# Editing a nanobody against nucleoid-associated protein GXZ79_01485

The target is nucleoid-associated protein GXZ79_01485, from the Terrabacteria group.

Target sequence (possibly one domain of the protein): MNPGMLNKLKKMQKEMMEAQEAIEQKEYFGKASGVTIIMQGTRQVIDVKINPEMLEEVEMLQDAILLATNDALKQIEKESEETMKQFSGGLGGFGF

Starting nanobody, numbered sequentially along the chain: EVQLVESGGGLVQAGGSLRLSCVASGIRVADESLAWYRQPPGNERDWVATIRRNETNYADSVKGRFTVSRDNAKNTLYLQMNSLEPEDTATYYCWDPLYDIWGQGTLVTVSS

Computed backbone of the complex, before any changes:
């Protein structure tokens, strides 16, 4: 393995770590029927916002919370997969 | 009835500064969680920053250069953008996630 190839691999590894950290600090907004769940890319829920009109129907509110939470999780999963795909293609480009 | 109107975009040289405004009606900026997004040409909207109660969070790409603030008396959200780079070129939107209301956007072009 030549030194130039090793440097490219180290750079790619650093870029992958930075991309993952950027995802973890992003905020994602899951939404359903007057409920918004604010989640960081670590999947920690950091805020819940409810339109007061939803307080009149508990079962609808429960469904909205469920859907909004899963919506945020799907957004995080999608971006993580797309980011890792970006680097998987780059690793394949090294010609191993 | 909820409306958000952005303004303050324009052409600016790299290294320069701009302040964007988002004037709200039908909601109180003081009570809401609000976000700034931007859409670079040919790309999807990217999260820029969120303000909630007494907390503001920023995307890594703008942290240290952009500052969100609000003027509750004018019911206005601001985005102060400093040290602008060509990659900051985008249409900038403010957004109320609770009501799913977007402004029409304001274009920022950063030239080298």
């Amino acid at each position: 393995m030549n030194p130039g190839m090793l440097n490219k691999l180290k750079k790619m590894q650093k870029e992958m770590m930075e991309a993952q950290e950027a995802i973890e600090q992003k905020e994602y907004f899951g939404k359903a029927s007057g409920v918004t769940i604010i989640m960081q890319g670590t999947r920690q829920v950091i805020d819940v916002k409810i339109n007061p009109e939803m307080l009149e129907e508990v079962e609808m509110l429960q469904d909205a919370i469920l859907l909004a939470t899963n919506d945020a999780l799907k957004q995080i999963e999608k971006e993580s997969e797309e980011t890792m795909k970006q680097f998987s293609g780059g690793l394949g480009g090294f010609g191993f | 009835e909820v409306q958000l109107v952005e303004s303050g975009g324009g052409l600016v040289q790299a290294g320069g500064s701009l302040r964007l405004s988002c004037v709200a009606s039908g909601i109180r900026v003081a009570d809401e969680s609000l976000a700034w997004y931007r859409q670079p040409p040919g790309n999807e909207r990217d999260w820029v920053a969120t303000i909630r109660r007494n907390e503001t969070n920023y995307a890594d790409s703008v942290k240290g250069r952009f500052t969100v603030s609000r003027d509750n008396a004018k019911n206005t959200l601001y985005l102060q953008m400093n040290s602008l780079e060509p990659e900051d070129t985008a249409t900038y939107y403010c957004w109320d996630p609770l009501y799913d209301i977007w402004g029409q956007g304001t274009l920022v072009t950063v030239s080298s």

All structures and binding outcomes here are computed predictions, not laboratory measurements.

## Step 1: Ser33Arg

The starting nanobody is the first reference, the design to beat. It has no reliable placement on the target, so the contacts of its CDR1 residue Ser33 are unknown. With a long, positive arginine there, predicted affinity falls. The variant's placement is also uncertain, leaving no contacts to explain the drop.

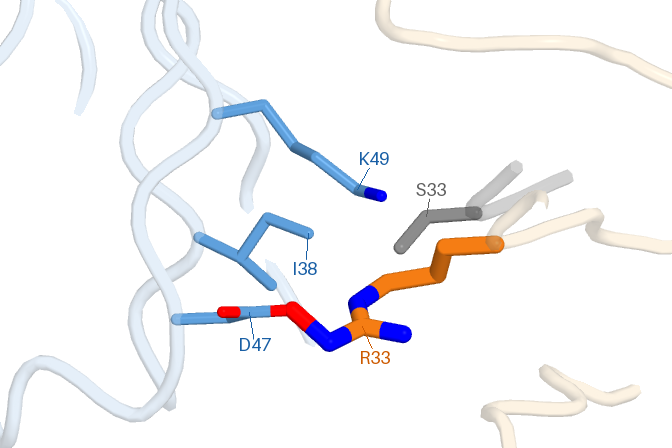
Ser33Arg near target Ile38, Asp47 and Lys49, with the old side chain in gray, the new one in orange and target residues in blue. The close-ups each come from a single predicted structure, whose polar contacts are dashed; a bond that most other predictions lack is treated as absent in the text.

## Step 2: Asp100Glu

In CDR3, Asp100, whose partners are unresolved, grows by one carbon and keeps its negative charge. Predicted affinity falls, so aspartate stays. No dependable complex emerges, but with charge unchanged, length or flexibility is the likely cause.

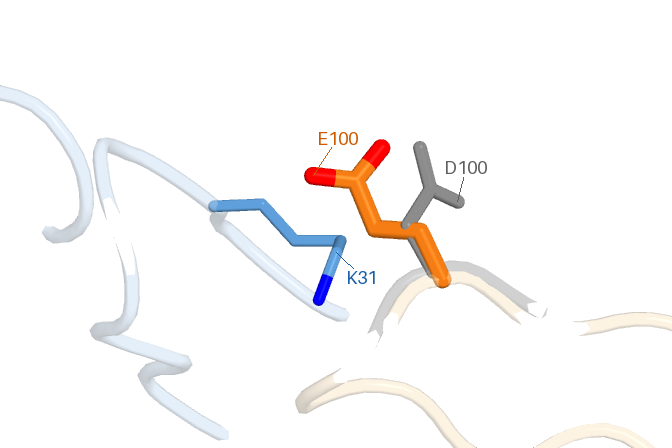
Asp100Glu beside target Lys31.

## Step 3: Asn57Gln

This edit lengthens the amide side chain of Asn57 in CDR2, another residue with unknown contacts. The result is a fall in predicted affinity, and the edit is dropped. The binding geometry remains too uncertain to say why.

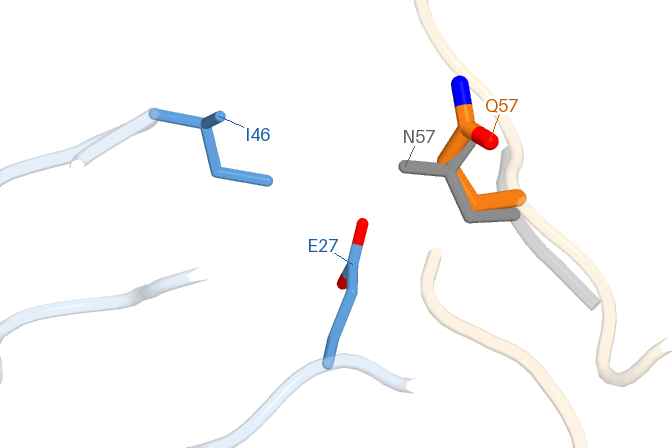
Asn57Gln with target Glu27 and Ile46.

## Step 4: Tyr99Leu

Tyr99 in CDR3, with no established partner, trades its aromatic ring for a smaller, branched hydrocarbon. Predicted affinity holds about level, and the reference keeps tyrosine. The leucine makes no lasting contact with the target, which suggests that this side chain contributes little.

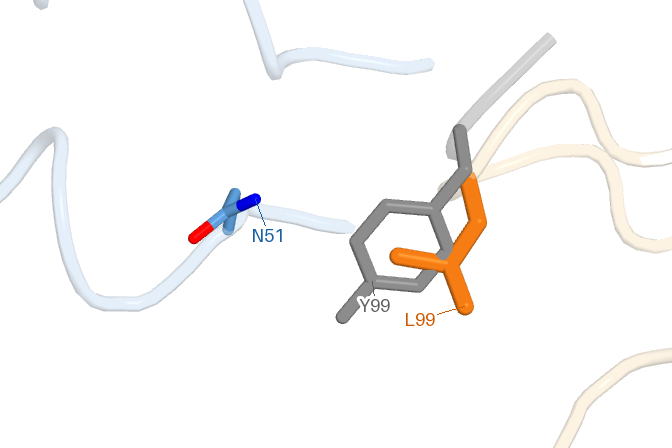
Tyr99Leu near target Asn51.

## Step 5: Tyr58Val

A compact valine replaces Tyr58 in CDR2, whose contacts are likewise unresolved. Predicted affinity rises, and this design becomes the reference. The nanobody now settles into a defined position, yet its Val58 has no consistent partner on the target. The benefit may be indirect, perhaps from removing bulk or from valine's preference for strand conformations.

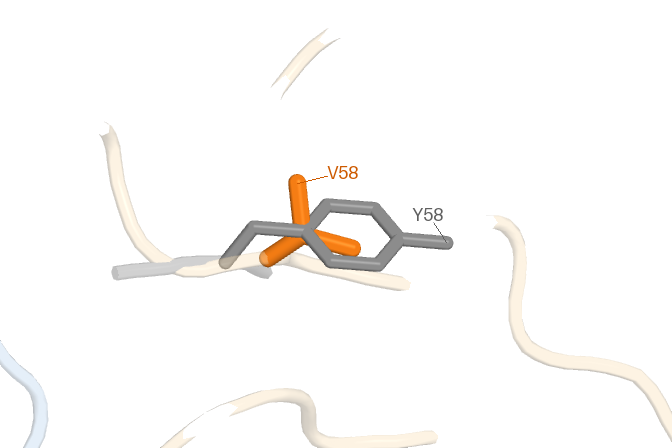
Tyr58Val, with no target residue near enough to draw.

## Step 6: Ser33Pro

In the new reference, the nanobody's Ser33 hydrogen-bonds to target Asp47 and rests against target Lys49. When proline takes its place, predicted affinity falls, and the edit is discarded.

Pro33 touches target Ile38 and Lys49 but cannot donate a hydrogen bond. The nanobody's Arg52 trades its salt bridge with target Glu27 for a hydrogen bond to the backbone of target Ile46, while its Asp46 pairs with target Lys26. These shifts suggest that the rigid ring disturbs the wider fit.

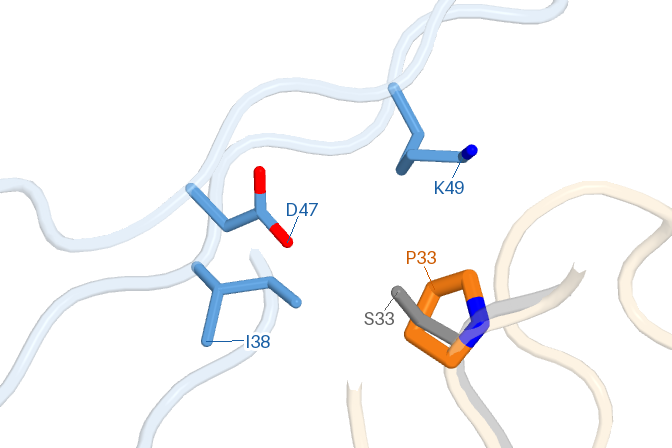
Ser33Pro among target Ile38, Asp47 and Lys49.

## Step 7: Ser33Lys

The same serine, in contact with target Asp47 and Lys49, now becomes lysine. Predicted affinity falls, leaving the reference unchanged. The variant can no longer be placed reliably. Lysine could in principle pair with the aspartate, but like arginine it is probably too long, and it brings positive charge near the target's own lysine.

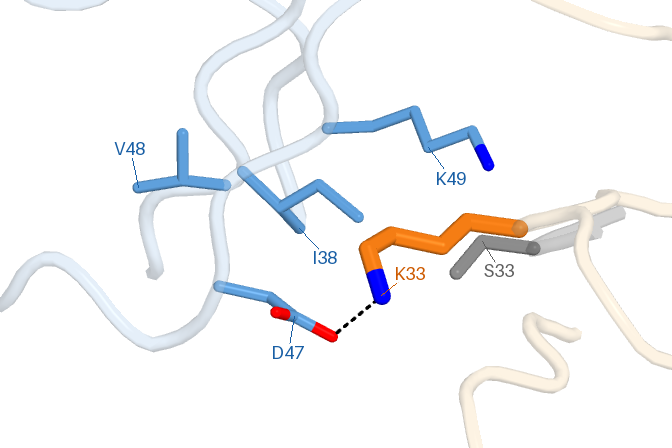
Ser33Lys with target Ile38, Asp47, Val48 and Lys49.

## Step 8: Trp95Phe

Trp95 in CDR3 lies against target Phe29 and Lys31. Shrinking it to phenylalanine leaves predicted affinity about the same, so tryptophan stays.

The smaller ring reaches the same residues, apparently doing the same job. Elsewhere, the nanobody's Asp46 gains a salt bridge to target Lys26, while target Lys49 loses contact with binder Ser33 and sits close to the like-charged binder Arg53.

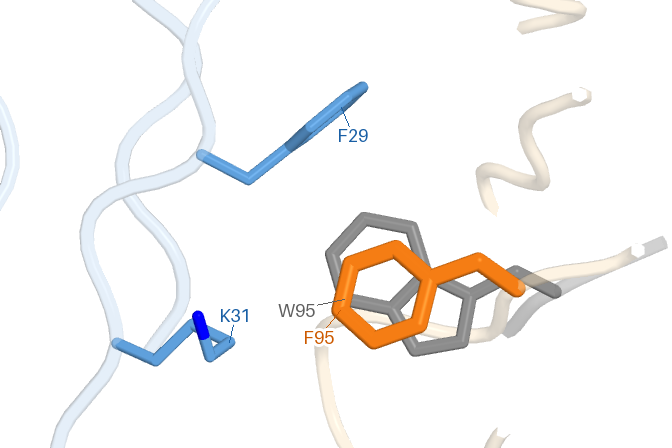
Trp95Phe against target Phe29 and Lys31.

## Step 9: Asp31Pro, Asn57Ser and Asp100Pro

Before these edits, the nanobody's Asp31 grazes target Lys49, its Asn57 hydrogen-bonds to target Glu27, and its Asp100 forms a salt bridge with target Lys31. Predicted affinity falls sharply, and none of the edits is kept.

No clear binding arrangement survives. Losing the salt bridge, shortening a hydrogen-bonding side chain and stiffening loops with proline could each contribute, but their effects cannot be separated.

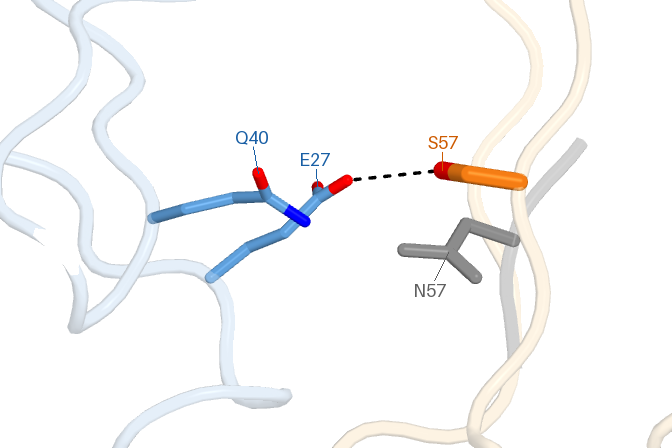
Asn57Ser near target Glu27 and Gln40.

## Step 10: Thr50His, Tyr99Asn and Asp100Glu

Thr50 in CDR2 hydrogen-bonds to target Glu27 and touches target Phe29. In CDR3, Tyr99 only brushes target Asn51, and Asp100 pairs with target Lys31. Changing all three brings a steep fall in predicted affinity, and the reference stands.

The new contacts cannot be resolved. Histidine may crowd its site, and Asp100Glu was unfavorable alone in the starting design, but no single edit can be blamed here.

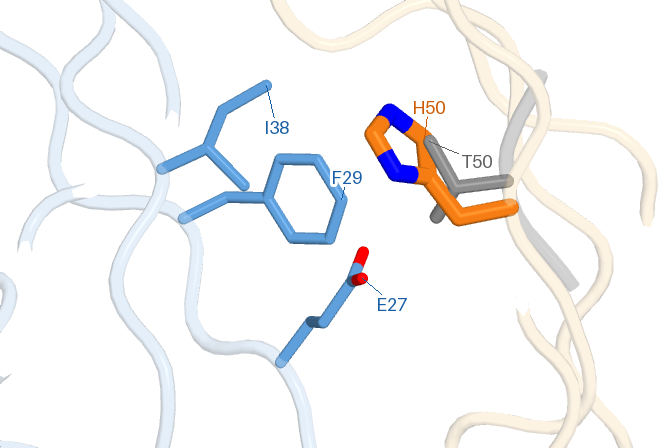
Thr50His with target Glu27, Phe29 and Ile38.

## Step 11: Thr50Glu, Arg52Ser and Asn57Asp

These CDR2 residues all engage target Glu27, Thr50 and Asn57 by hydrogen bonds and Arg52 by a salt bridge. The arginine also lies along target Ile38, Ile46 and Asp47. Predicted affinity falls a long way, and the set is rejected.

The complex becomes ill-defined. Repulsion is a plausible reason, since the edits together remove a positive charge and add two negative ones beside an acidic patch.

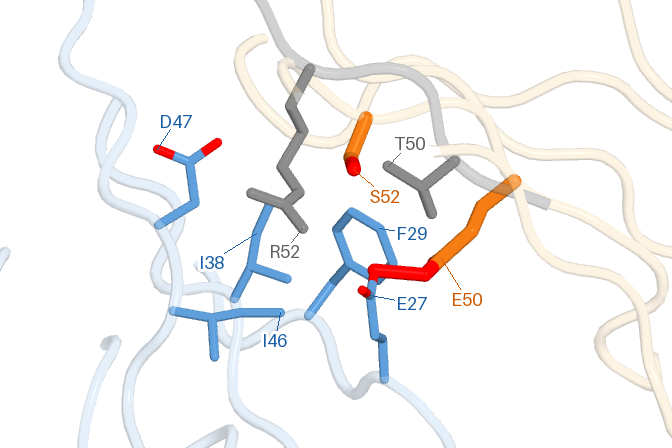
Arg52Ser and Thr50Glu with target Glu27, Phe29, Ile38, Ile46 and Asp47.

## Step 12: Ser33Ala

Alanine removes the hydroxyl through which the nanobody's Ser33, lying beside target Lys49, bonds to target Asp47. Predicted affinity rises, making this the reference.

Ala33 still touches that lysine, and the nanobody's Lys63 gains a hydrogen bond to target Gln25. The serine's bond appears dispensable. Given the arginine, lysine and proline results, a small side chain on an unconstrained backbone seems to matter more.

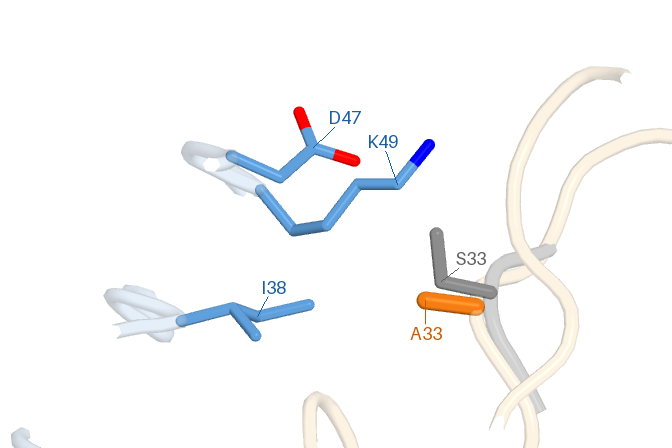
Ser33Ala beside target Ile38, Asp47 and Lys49.

## Step 13: Asn57Asp, Leu98Pro and Asp100Glu

Leu98 in CDR3 nestles against target Gly34, Val35, Lys49 and Ile50. The nanobody's Asn57 bonds to target Glu27, and its Asp100 pairs with target Lys31. With all three edited, predicted affinity falls heavily, and nothing carries forward.

The variant has no trustworthy placement. Possible causes include an acid facing the target's glutamate, lost hydrophobic contact in a kinked loop, and altered salt-bridge geometry.

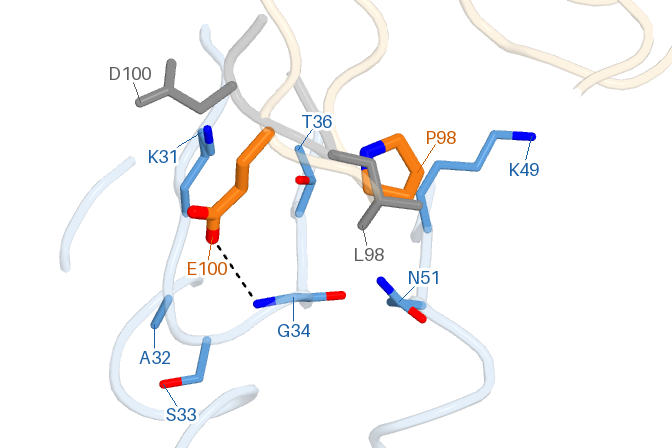
Leu98Pro and Asp100Glu near target residues including Lys31, Gly34, Thr36 and Lys49.

## Step 14: Ala33Ser, Arg52Ser and Asn54Gly

In the reference, the nanobody's Ala33 touches target Lys49. Its Arg52 now forms a salt bridge with target Asp47 and bonds to the backbone of target Ile46, while its Asn54 has no regular partner. Predicted affinity rises, and all three edits enter the reference.

Both new serines hydrogen-bond to target Asp47. Target Gln25 releases the nanobody's Lys63 and bonds instead to its Asn57 and Val58 backbone. A less bulky CDR2 may settle more comfortably, though the credit belongs to the set. Arg52Ser also appeared in step 11, so the edits that accompany it evidently matter.

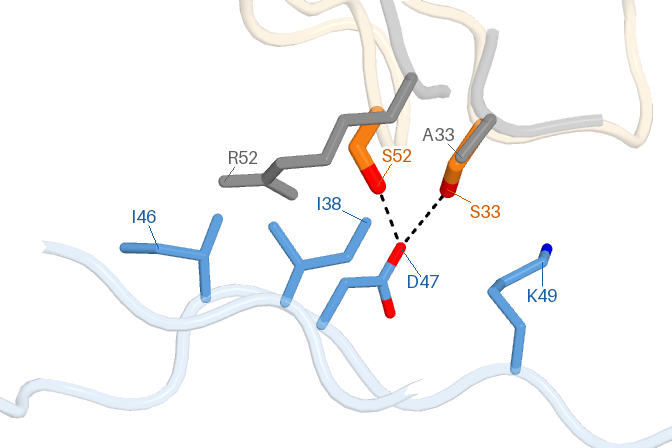
Arg52Ser and Ala33Ser with target Ile38, Ile46, Asp47 and Lys49.

## Step 15: Thr50Gly

Glycine strips away the side chain of the nanobody's Thr50, which bonds to target Glu27 and leans on target Phe29. The outcome is a rise in predicted affinity and a new reference.

Gly50 only skims target Glu27. The nanobody's Asn57 switches a hydrogen bond from target Gln25 to Gln40, its Ser52 loses the bond to target Asp47, and its Asp60 leaves target Gln25. These contacts do not readily explain the gain, but the extra room may let the surfaces fit with less strain.

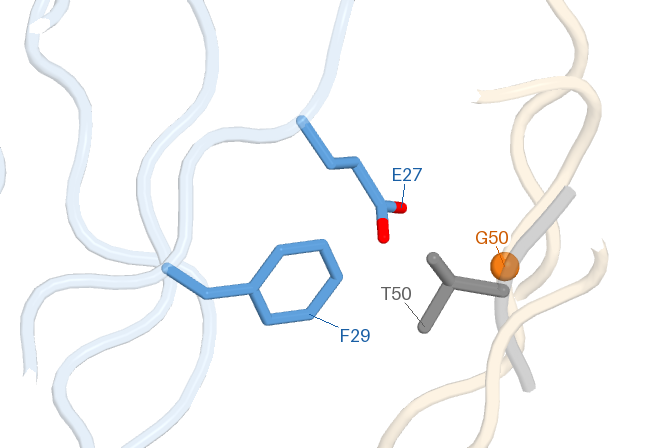
Thr50Gly next to target Glu27 and Phe29.

## Step 16: Trp95Asn

A small, polar asparagine replaces the CDR3 tryptophan that covers target Phe29 and Lys31. Predicted affinity falls, so tryptophan is retained.

Asn95 holds no stable contact, and the backbone of nearby Pro97 loses its hydrogen bond to target Lys31, although binder Ser33 picks up target Ile38. Since phenylalanine was tolerated, the missing ingredient is probably a broad aromatic surface.

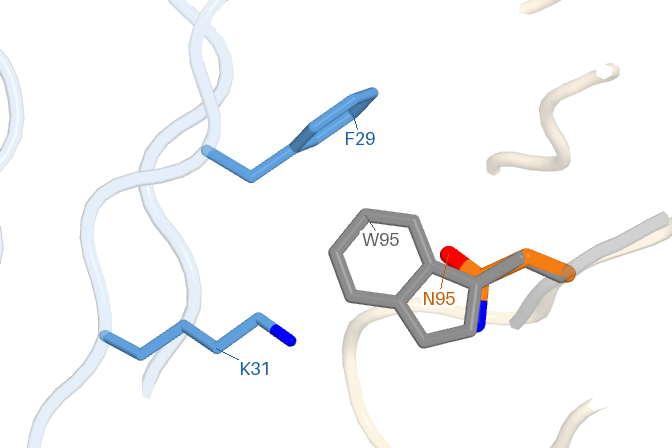
Trp95Asn facing target Phe29 and Lys31.

## Step 17: Val58Thr

The nanobody's Val58, bonded through its backbone to target Gln25, becomes the similarly shaped but polar threonine. Predicted affinity is essentially unchanged, and valine stays. Thr58 makes only glancing contact with that glutamine, suggesting that compact shape counts for more here than any particular bond.

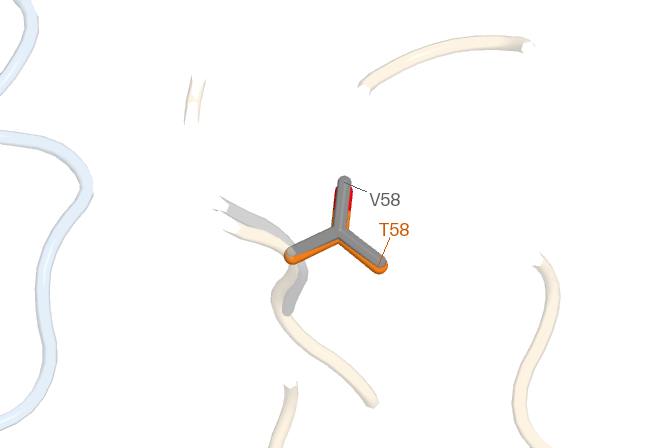
Val58Thr, with no target residue within drawing range.

## The final design and what the predictions favor

The best design is the reference from step 15, with predicted affinity far above the start and a confidently modelled interface. It carries Thr50Gly, Arg52Ser, Asn54Gly and Tyr58Val, with position 33 back at its original serine.

Final sequence: EVQLVESGGGLVQAGGSLRLSCVASGIRVADESLAWYRQPPGNERDWVAGISRGETNVADSVKGRFTVSRDNAKNTLYLQMNSLEPEDTATYYCWDPLYDIWGQGTLVTVSS

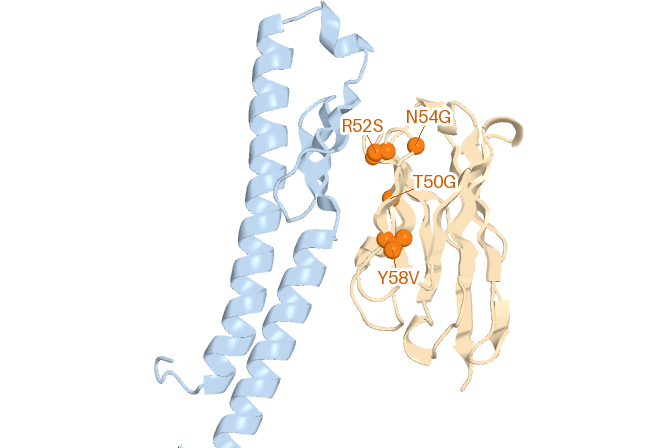
The whole final complex, with the target in pale blue, the nanobody in pale orange and side chains that differ from the start as orange spheres.

The predictions favor a binder that surrounds target Phe29 with rings, here the nanobody's Tyr37, Trp47, Trp95 and Pro97. Either tryptophan or phenylalanine serves at position 95. The binder's Leu98 extends the nonpolar contact to target Val35, Lys49 and Ile50.

Polar contacts complete the modelled interface. Binder Asp100 pairs with target Lys31, binder Arg53 pairs with target Asp47, and binder Asn57 hydrogen-bonds to target Glu27 and Gln40. The short amide at 57 and short acid at 100 are favored over their longer relatives.

Elsewhere on the binder, the predictions prefer small residues: alanine or serine at 33, glycine at 50, and valine or threonine at 58. Serine at 52 and glycine at 54 are supported only in combination.

They argue against long positive side chains or proline at 33, and against a small polar residue at 95. Less certainly, because the evidence comes from combined edits, they also discourage new acids facing target Glu27 and prolines in place of the binder's Leu98 or Asp100.